Substitutions in a minibinder against a putative MarR family regulator

The binder covered a mostly helical surface of a putative MarR family transcriptional regulator from Actinomycetes. An arginine-rich helix and the loop after it formed one side of the site, a threonine, proline and serine lay in the middle, and a second loop with its flanking helices formed the other side. Every structure and binding outcome described here was computed, and none came from measurement.

Target sequence: MNDGEGRSKTRDEIDVLWDDLGAFVRRLRTKRHDHKLTPSQIQALGHLDRQGPLTAKELAKFERVTPQSIAKTVAALEEQGMVTRRADPSDGRAALVTMTELGTSTLHEDRTKRTQWLAEVIDAECTEAERDLLLIAGRILRTLGQDASPPSASTPISEESLMNP

Starting binder sequence: SREEEYEMLYNTLVDYADDVYFERGLSDETLSRLYNFADDFAFKIRKKGIEPDDGNVDKFEEEVEAYLNQ

The 70-residue binder made most of its contacts through helix 1. Its Glu7, Met8, Asn11 and Thr12 met the target between Arg64 and Ser69, while its Asp15 and Asp18 paired with target Arg29. Binder Asp19, Tyr21, Phe22 and Glu23 lay along the target between Thr30 and Ser40. From helix 3, binder Asp54 and Glu61 reached target Gln68 and Lys72. Each design was made from the best binder so far, called the template, and all substitutions were in the binder.

1. Thr12 to Tyr, Tyr21 to Ser and Leu26 to Trp were together predicted to be severely damaging. Binder Thr12 had hydrogen-bonded to the backbone of target Thr66, and Tyr21 had rested against target Thr30, while Leu26 in the binder's loop had no lasting contact. The new complex could not be modelled reliably, so crowding at position 12 and loss of the ring at 21 were only possible explanations.

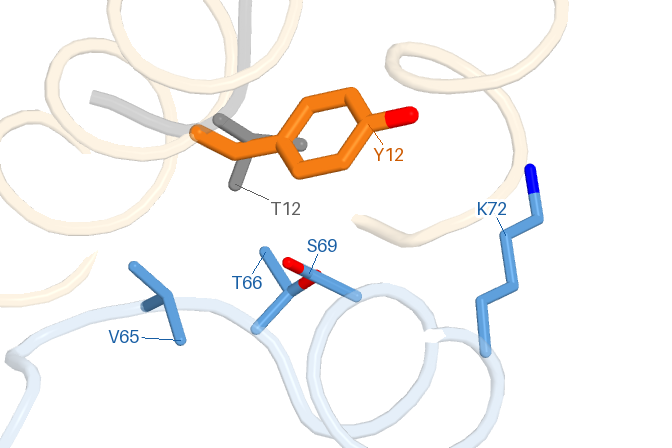
Thr12 to Tyr near target Val65, Thr66, Ser69 and Lys72, with the old side chain gray, the new one orange and target residues blue. Dashes in these pictures mark polar contacts in a single prediction; the text goes by what most predictions agree on, which may be fewer bonds.

2. With Asn11 to Thr, Asp19 to Thr and Arg46 to Val, predicted binding was much weaker. Binder Asn11 had hydrogen-bonded to the backbone of target Arg64, and Asp19 to target Thr38 and Ser40, whereas Arg46 had no regular partner. Threonine branches close to the backbone and may have been unable to reproduce those bonds, but no dependable arrangement emerged to check this.

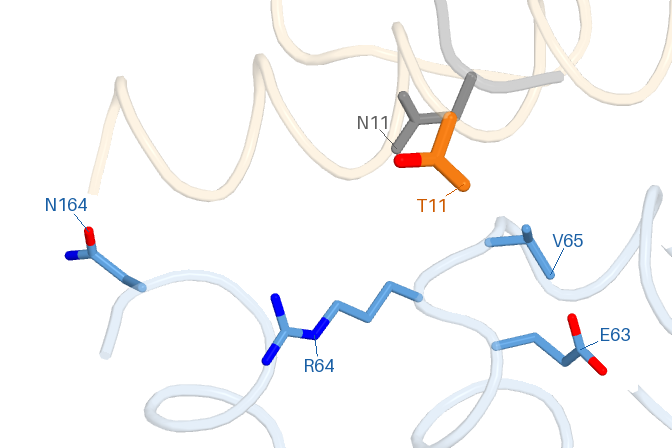
Asn11 to Thr beside target Glu63, Arg64 and Val65.

3. Asp18 to Trp with Asp39 to Leu was strongly disfavored by the calculation. The salt bridge from position 18 to target Arg29 gave way to an indole lying across target Arg29, Thr30, Thr38 and Pro39, while position 39 of the binder stayed unengaged. The binder shifted, and although its Asp15 gained a hydrogen bond to target Thr38, its Asp19 lost that bond and its Thr12 lost the one to target Thr66. The bulky ring probably displaced helix 1.

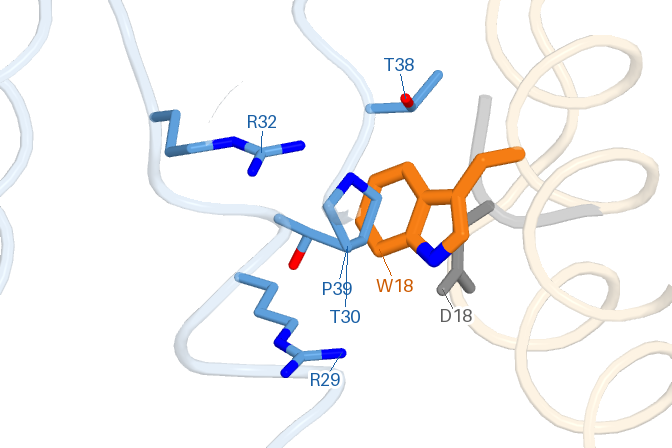
Asp18 to Trp among target Arg29, Thr30, Thr38 and Pro39.

4. Glu23 to Gln, Leu31 to Ala and Glu61 to His gave far weaker predicted binding. Binder Glu23 had touched target Thr38, and Glu61 had formed a salt bridge with target Lys72. Leu31 had no consistent target contact, though it may have supported the binder's fold. The design could not be placed with confidence, leaving the cause unresolved.

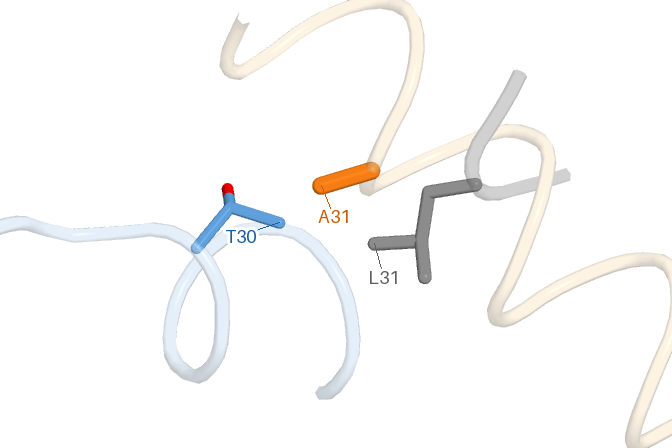
Leu31 to Ala near target Thr30.

5. Thr12 to Ser with Gly25 to Glu was predicted to be advantageous. Ser12 kept the hydrogen bond to the backbone of target Thr66 and added bonds to the side chains of target Thr66 and Ser69, perhaps because its hydroxyl turned more freely without the methyl group. Glu25 gave the binder's loop a contact with target Arg32, and binder Asp54 gained a bond to the backbone of target Gln68. Either substitution could have helped, and both entered the template.

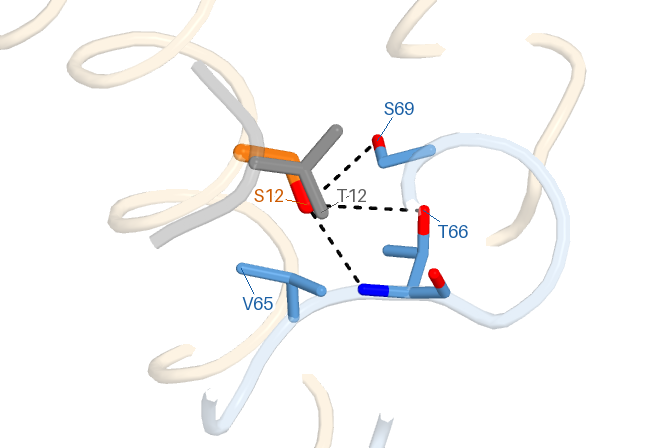
Thr12 to Ser beside target Val65, Thr66 and Ser69.

6. After Glu4 to Thr and Asp28 to Trp, predicted binding was weaker. Position 4 had no persistent contact before or after. Trp28, on helix 2, lay against target Arg26 and Arg27, which the aspartate had not engaged. The added contact did not explain the decline, though removing acidic residues near a basic surface may have contributed.

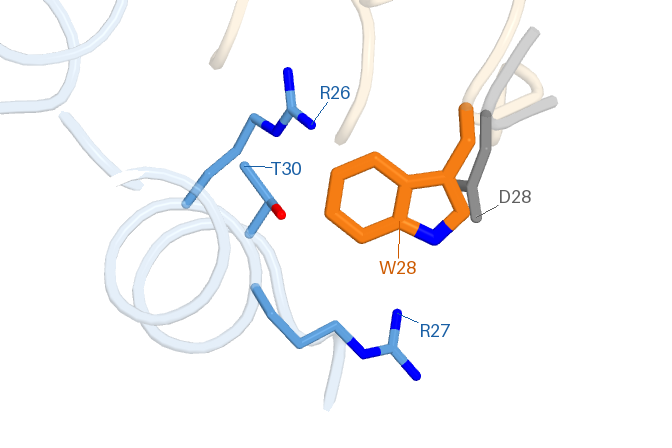
Asp28 to Trp with target Arg26, Arg27 and Thr30.

7. Asp15 to Asn and Val57 to Ala were favored by the calculation, and both were carried forward. Asp15 had paired with target Arg29 but also sat near the negative charge of target Glu63. Neutral Asn15 held the arginine through a hydrogen bond and plausibly relieved that repulsion, although its effect was not isolated. Ala57 gave up faint contacts with target Thr66 and Ser69. The recently gained bonds to target Ser69 and the Gln68 backbone also disappeared.

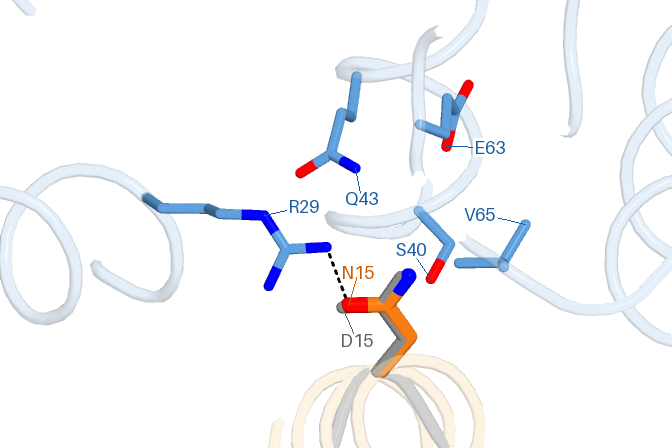
Asp15 to Asn among target Arg29, Ser40, Gln43 and Glu63.

8. Glu4 to Tyr with Glu23 to Asp was predicted to be damaging. Tyr4 settled against target Arg64, which the glutamate had only brushed, but binder Met8 lost contact with target Thr66. The shorter Asp23 mostly withdrew from target Thr38. The new ring may have disturbed the seating of the start of helix 1, but the contacts did not single out a cause.

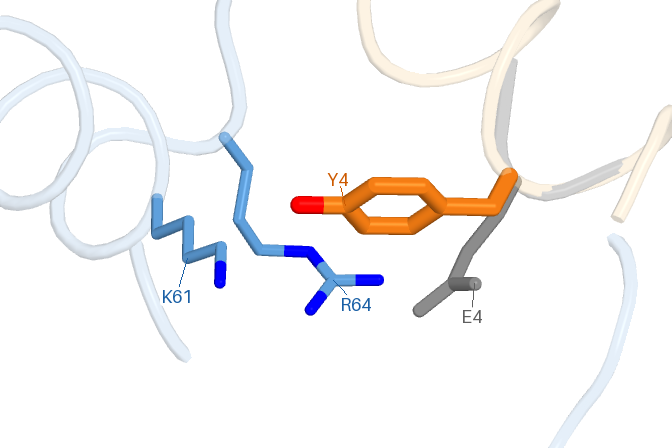
Glu4 to Tyr near target Lys61 and Arg64, with the old binder superimposed on the new pose.

9. Asp18 to Glu and Ile45 to Val were predicted to be tolerated, with little change, and the template was kept. Glu18 preserved the salt bridge with target Arg29 and the contact with target Thr30, though not the aspartate's contact with target Pro39. Position 45 remained unengaged. Either acid appeared able to serve the arginine.

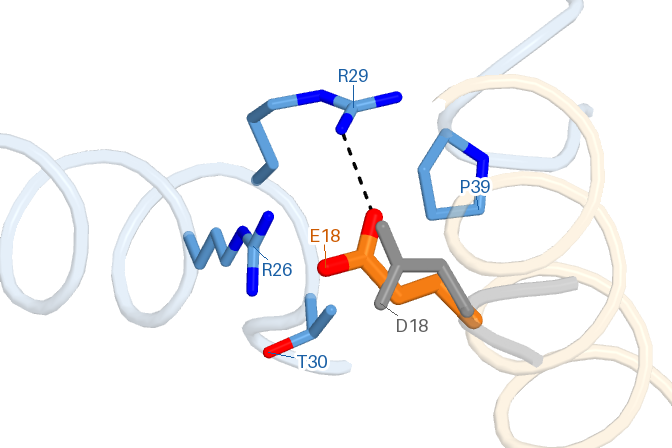
Asp18 to Glu with target Arg26, Arg29, Thr30 and Pro39.

10. The design carrying Asp18 to Asn and Phe22 to Met had weaker predicted binding. Asn18 lost the salt bridge with target Arg29 and only grazed target Thr30 and Pro39. Met22 touched target Thr30, Thr38 and Pro39 but missed target Arg32 and Leu37, which the phenyl ring had covered. Loss of the charge, the broad flat ring or both could have been responsible.

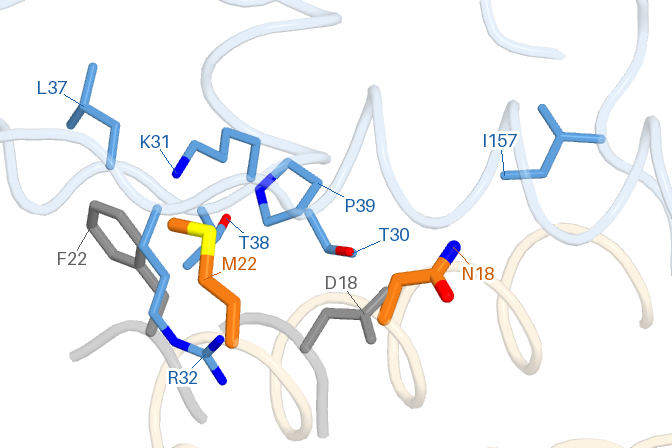
Phe22 to Met and Asp18 to Asn near target Thr30, Arg32, Leu37, Thr38 and Pro39.

11. Leu9 to Phe with Leu31 to Lys left predicted binding about the same, and neither was retained. Both side chains at position 9 only skimmed target Thr66. Lys31 reached from helix 2 to lie against target Arg26 and hydrogen-bond to target Thr30, where leucine had no stable contact. Placing a positive charge beside an arginine may have offset that gain.

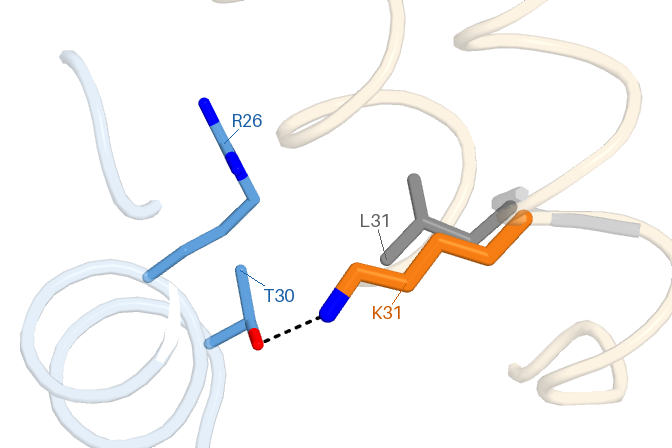
Leu31 to Lys beside target Arg26 and Thr30.

12. Asp18 to Glu, Phe22 to Tyr and Glu23 to Lys made predicted binding stronger, and this design became the template. Tyr22 kept the ring contacts with target Arg32, Leu37, Thr38 and Pro39 and added hydrogen bonds to the backbone of target His33 and His35. Glu18 maintained the salt bridge with target Arg29, Lys23 largely let go of target Thr38, and binder Leu31 gained contact with target Thr30. Since Glu18 had appeared neutral in design 9, the tyrosine hydroxyl was the likeliest contributor, though it was not tested alone.

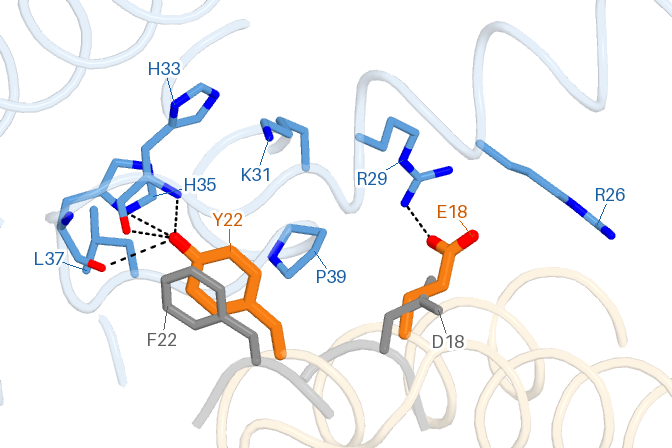
Phe22 to Tyr and Asp18 to Glu with target Arg29, His33, His35, Leu37 and Pro39.

13. Tyr21 to Arg and Asp58 to Lys were disfavored by the calculation. In the template, Tyr21 lay against target Thr30 and Arg32, and its backbone hydrogen-bonded to that arginine. Arg21 bonded only to the backbone of target Thr30. Lys58 lost the aspartate's hydrogen bond to target Gln68 and salt bridge with target Lys72. Both substitutions brought positive charge toward basic residues, which was probably unfavorable.

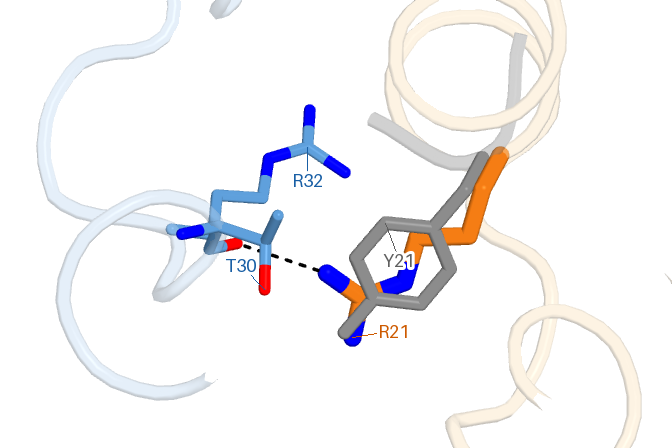
Tyr21 to Arg beside target Thr30 and Arg32.

14. Tyr21 to Glu, Tyr35 to Ser and Asp54 to His were predicted to be highly damaging. Glu21 traded the contacts with target Thr30 and Arg32 for a salt bridge with target Arg26. Ser35 scarcely reached that same Arg26, against which Tyr35 had rested, while His54 still touched target Gln68. Binder Asn15 lost its bond to target Arg29, and binder Leu31 left target Thr30. A new charge pair apparently could not replace the aromatic packing.

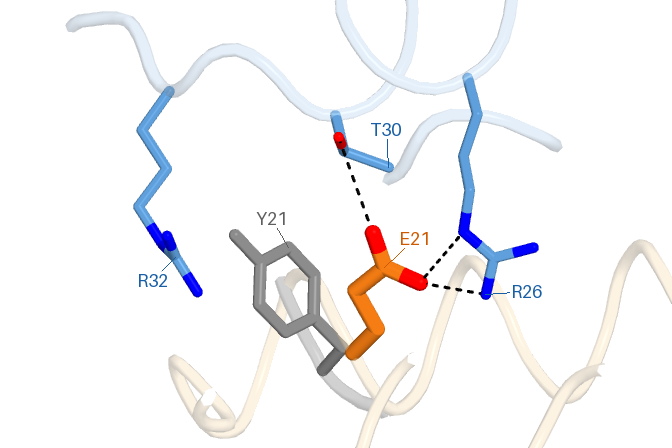
Tyr21 to Glu with target Arg26, Thr30 and Arg32.

15. With Glu18 to Met and Glu61 to Tyr, predicted binding was weaker. Met18 lay against target Arg26, Thr30 and Pro39 without pairing with target Arg29, and Tyr61 replaced the salt bridge to target Lys72 with a glancing contact. Binder Asn15 and Tyr22 also lost their hydrogen bonds, although the latter gained contact with target Thr30. The result suggested that acids suited these positions better than uncharged bulk.

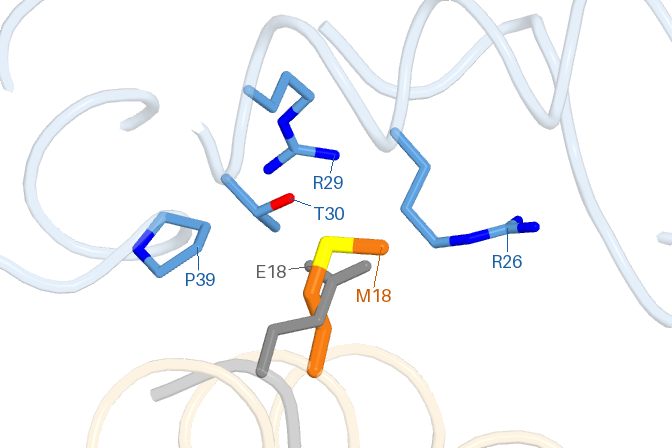
Glu18 to Met among target Arg26, Arg29, Thr30 and Pro39.

16. Ser12 to His with Asp19 to Gln was heavily disfavored by the calculation. His12 leaned on target Gln68 and Ser69 instead of bonding to target Thr66. Gln19 still touched target Thr38 but lost the hydrogen bonds to it and to target Ser40, and binder Tyr22 lost its bond to target His35. A short carboxylate suits the hydroxyls and exposed backbone amides at the start of a helix, which may explain why aspartate fitted here.

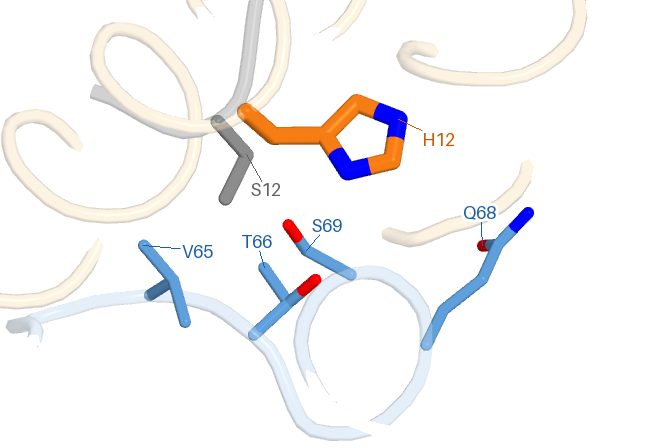
Ser12 to His near target Val65, Thr66, Gln68 and Ser69.

17. Met8 to Ile and Asp19 to Val produced much weaker predicted binding. Ile8 covered target Arg64, Val65 and Thr66 as methionine had. Val19 touched target Thr38 but could make none of the aspartate's hydrogen bonds. Binder Tyr22 lost its bonds to the target loop and binder Glu18 left target Thr30, although binder Asp39 gained a salt bridge with target Arg26. Position 19 seemed the more likely source of the decline.

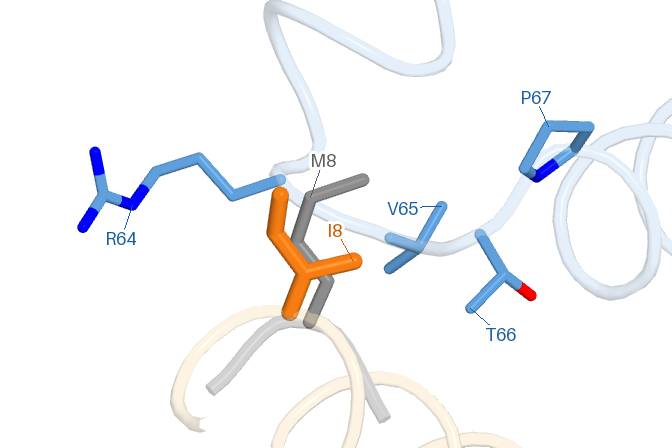
Met8 to Ile with target Arg64, Val65, Thr66 and Pro67.

18. Asn11 to Glu together with Lys23 to Arg was predicted to be damaging. Glu11 rested on target Val65 without the hydrogen bond to the backbone of target Arg64, and binder Asn15 lost its bond to target Arg29. Arg23, like lysine, hardly met target Thr38. Glutamate lacks the amide's hydrogen-bond donor and may also have been repelled by target Glu63.

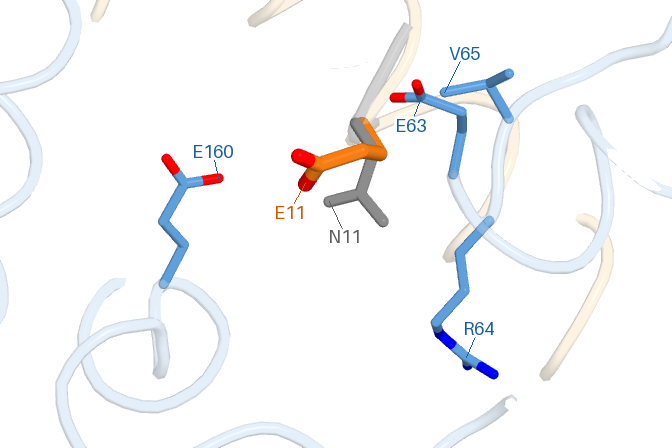
Asn11 to Glu beside target Glu63, Arg64 and Val65.

19. Leu9 to Val, Asp19 to Gln and Tyr22 to Phe were disfavored by the calculation. Position 9 remained marginal, Gln19 again lost the bonds to target Thr38 and Ser40, and Phe22 lacked the hydroxyl that had reached target His33 and His35. Binder Asn15 exchanged its bond to target Arg29 for contact with target Ser40, and binder Glu25 left target Arg32. New bonds from binder Asp54 to target Thr66 and Gln68 apparently did not compensate.

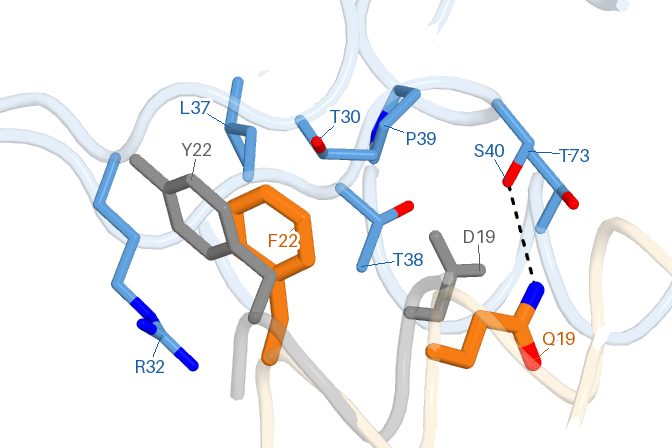
Tyr22 to Phe and Asp19 to Gln near target Arg32, Leu37, Thr38, Pro39 and Ser40.

Design 12 was the best overall, with a confidently modelled interface and much stronger predicted binding than the starting binder. It carried Thr12 to Ser, Asp15 to Asn, Asp18 to Glu, Phe22 to Tyr, Glu23 to Lys, Gly25 to Glu and Val57 to Ala.

Final binder sequence: SREEEYEMLYNSLVNYAEDVYYKRELSDETLSRLYNFADDFAFKIRKKGIEPDDGNADKFEEEVEAYLNQ

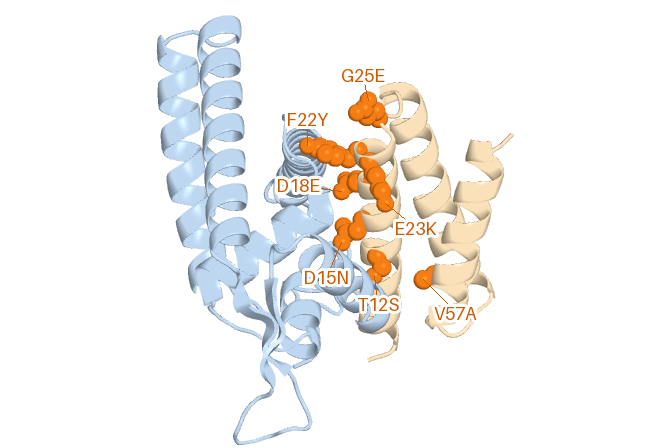
The final complex, with the target pale blue, the binder pale orange and side chains that differ from the start shown as orange spheres.

The predictions favored a binder whose first helix offered short polar side chains to the target's hydroxyls and backbone: Asp19 for target Thr38 and Ser40, Ser12 for target Thr66, and Asn11 for the backbone of target Arg64. Nearby, binder Met8 supplied a nonpolar cover for the loop around target Val65. Aromatic residues were preferred at binder positions 21 and 22, with Tyr21 against target Thr30 and Arg32, and Tyr22 both packing around target Pro39 and bonding to the backbone of target His33 and His35. Binder Tyr35 added a ring against target Arg26.

The favored charges matched their local surroundings. Binder position 18 took either acid opposite target Arg29, binder Glu7 met target Arg64, and binder Asp58 and Glu61 met target Lys72, while a neutral amide suited position 15 between target Arg29 and Glu63. Because substitutions always came in groups, these preferences remained inferences. The calculations argued against replacing binder Asp19, putting large rings at 12 or 18, removing the rings at 21 and 22, or giving up the acids at 18, 58 and 61. New contacts at the edge of the site did not rescue predicted binding once the central hydrogen bonds were lost.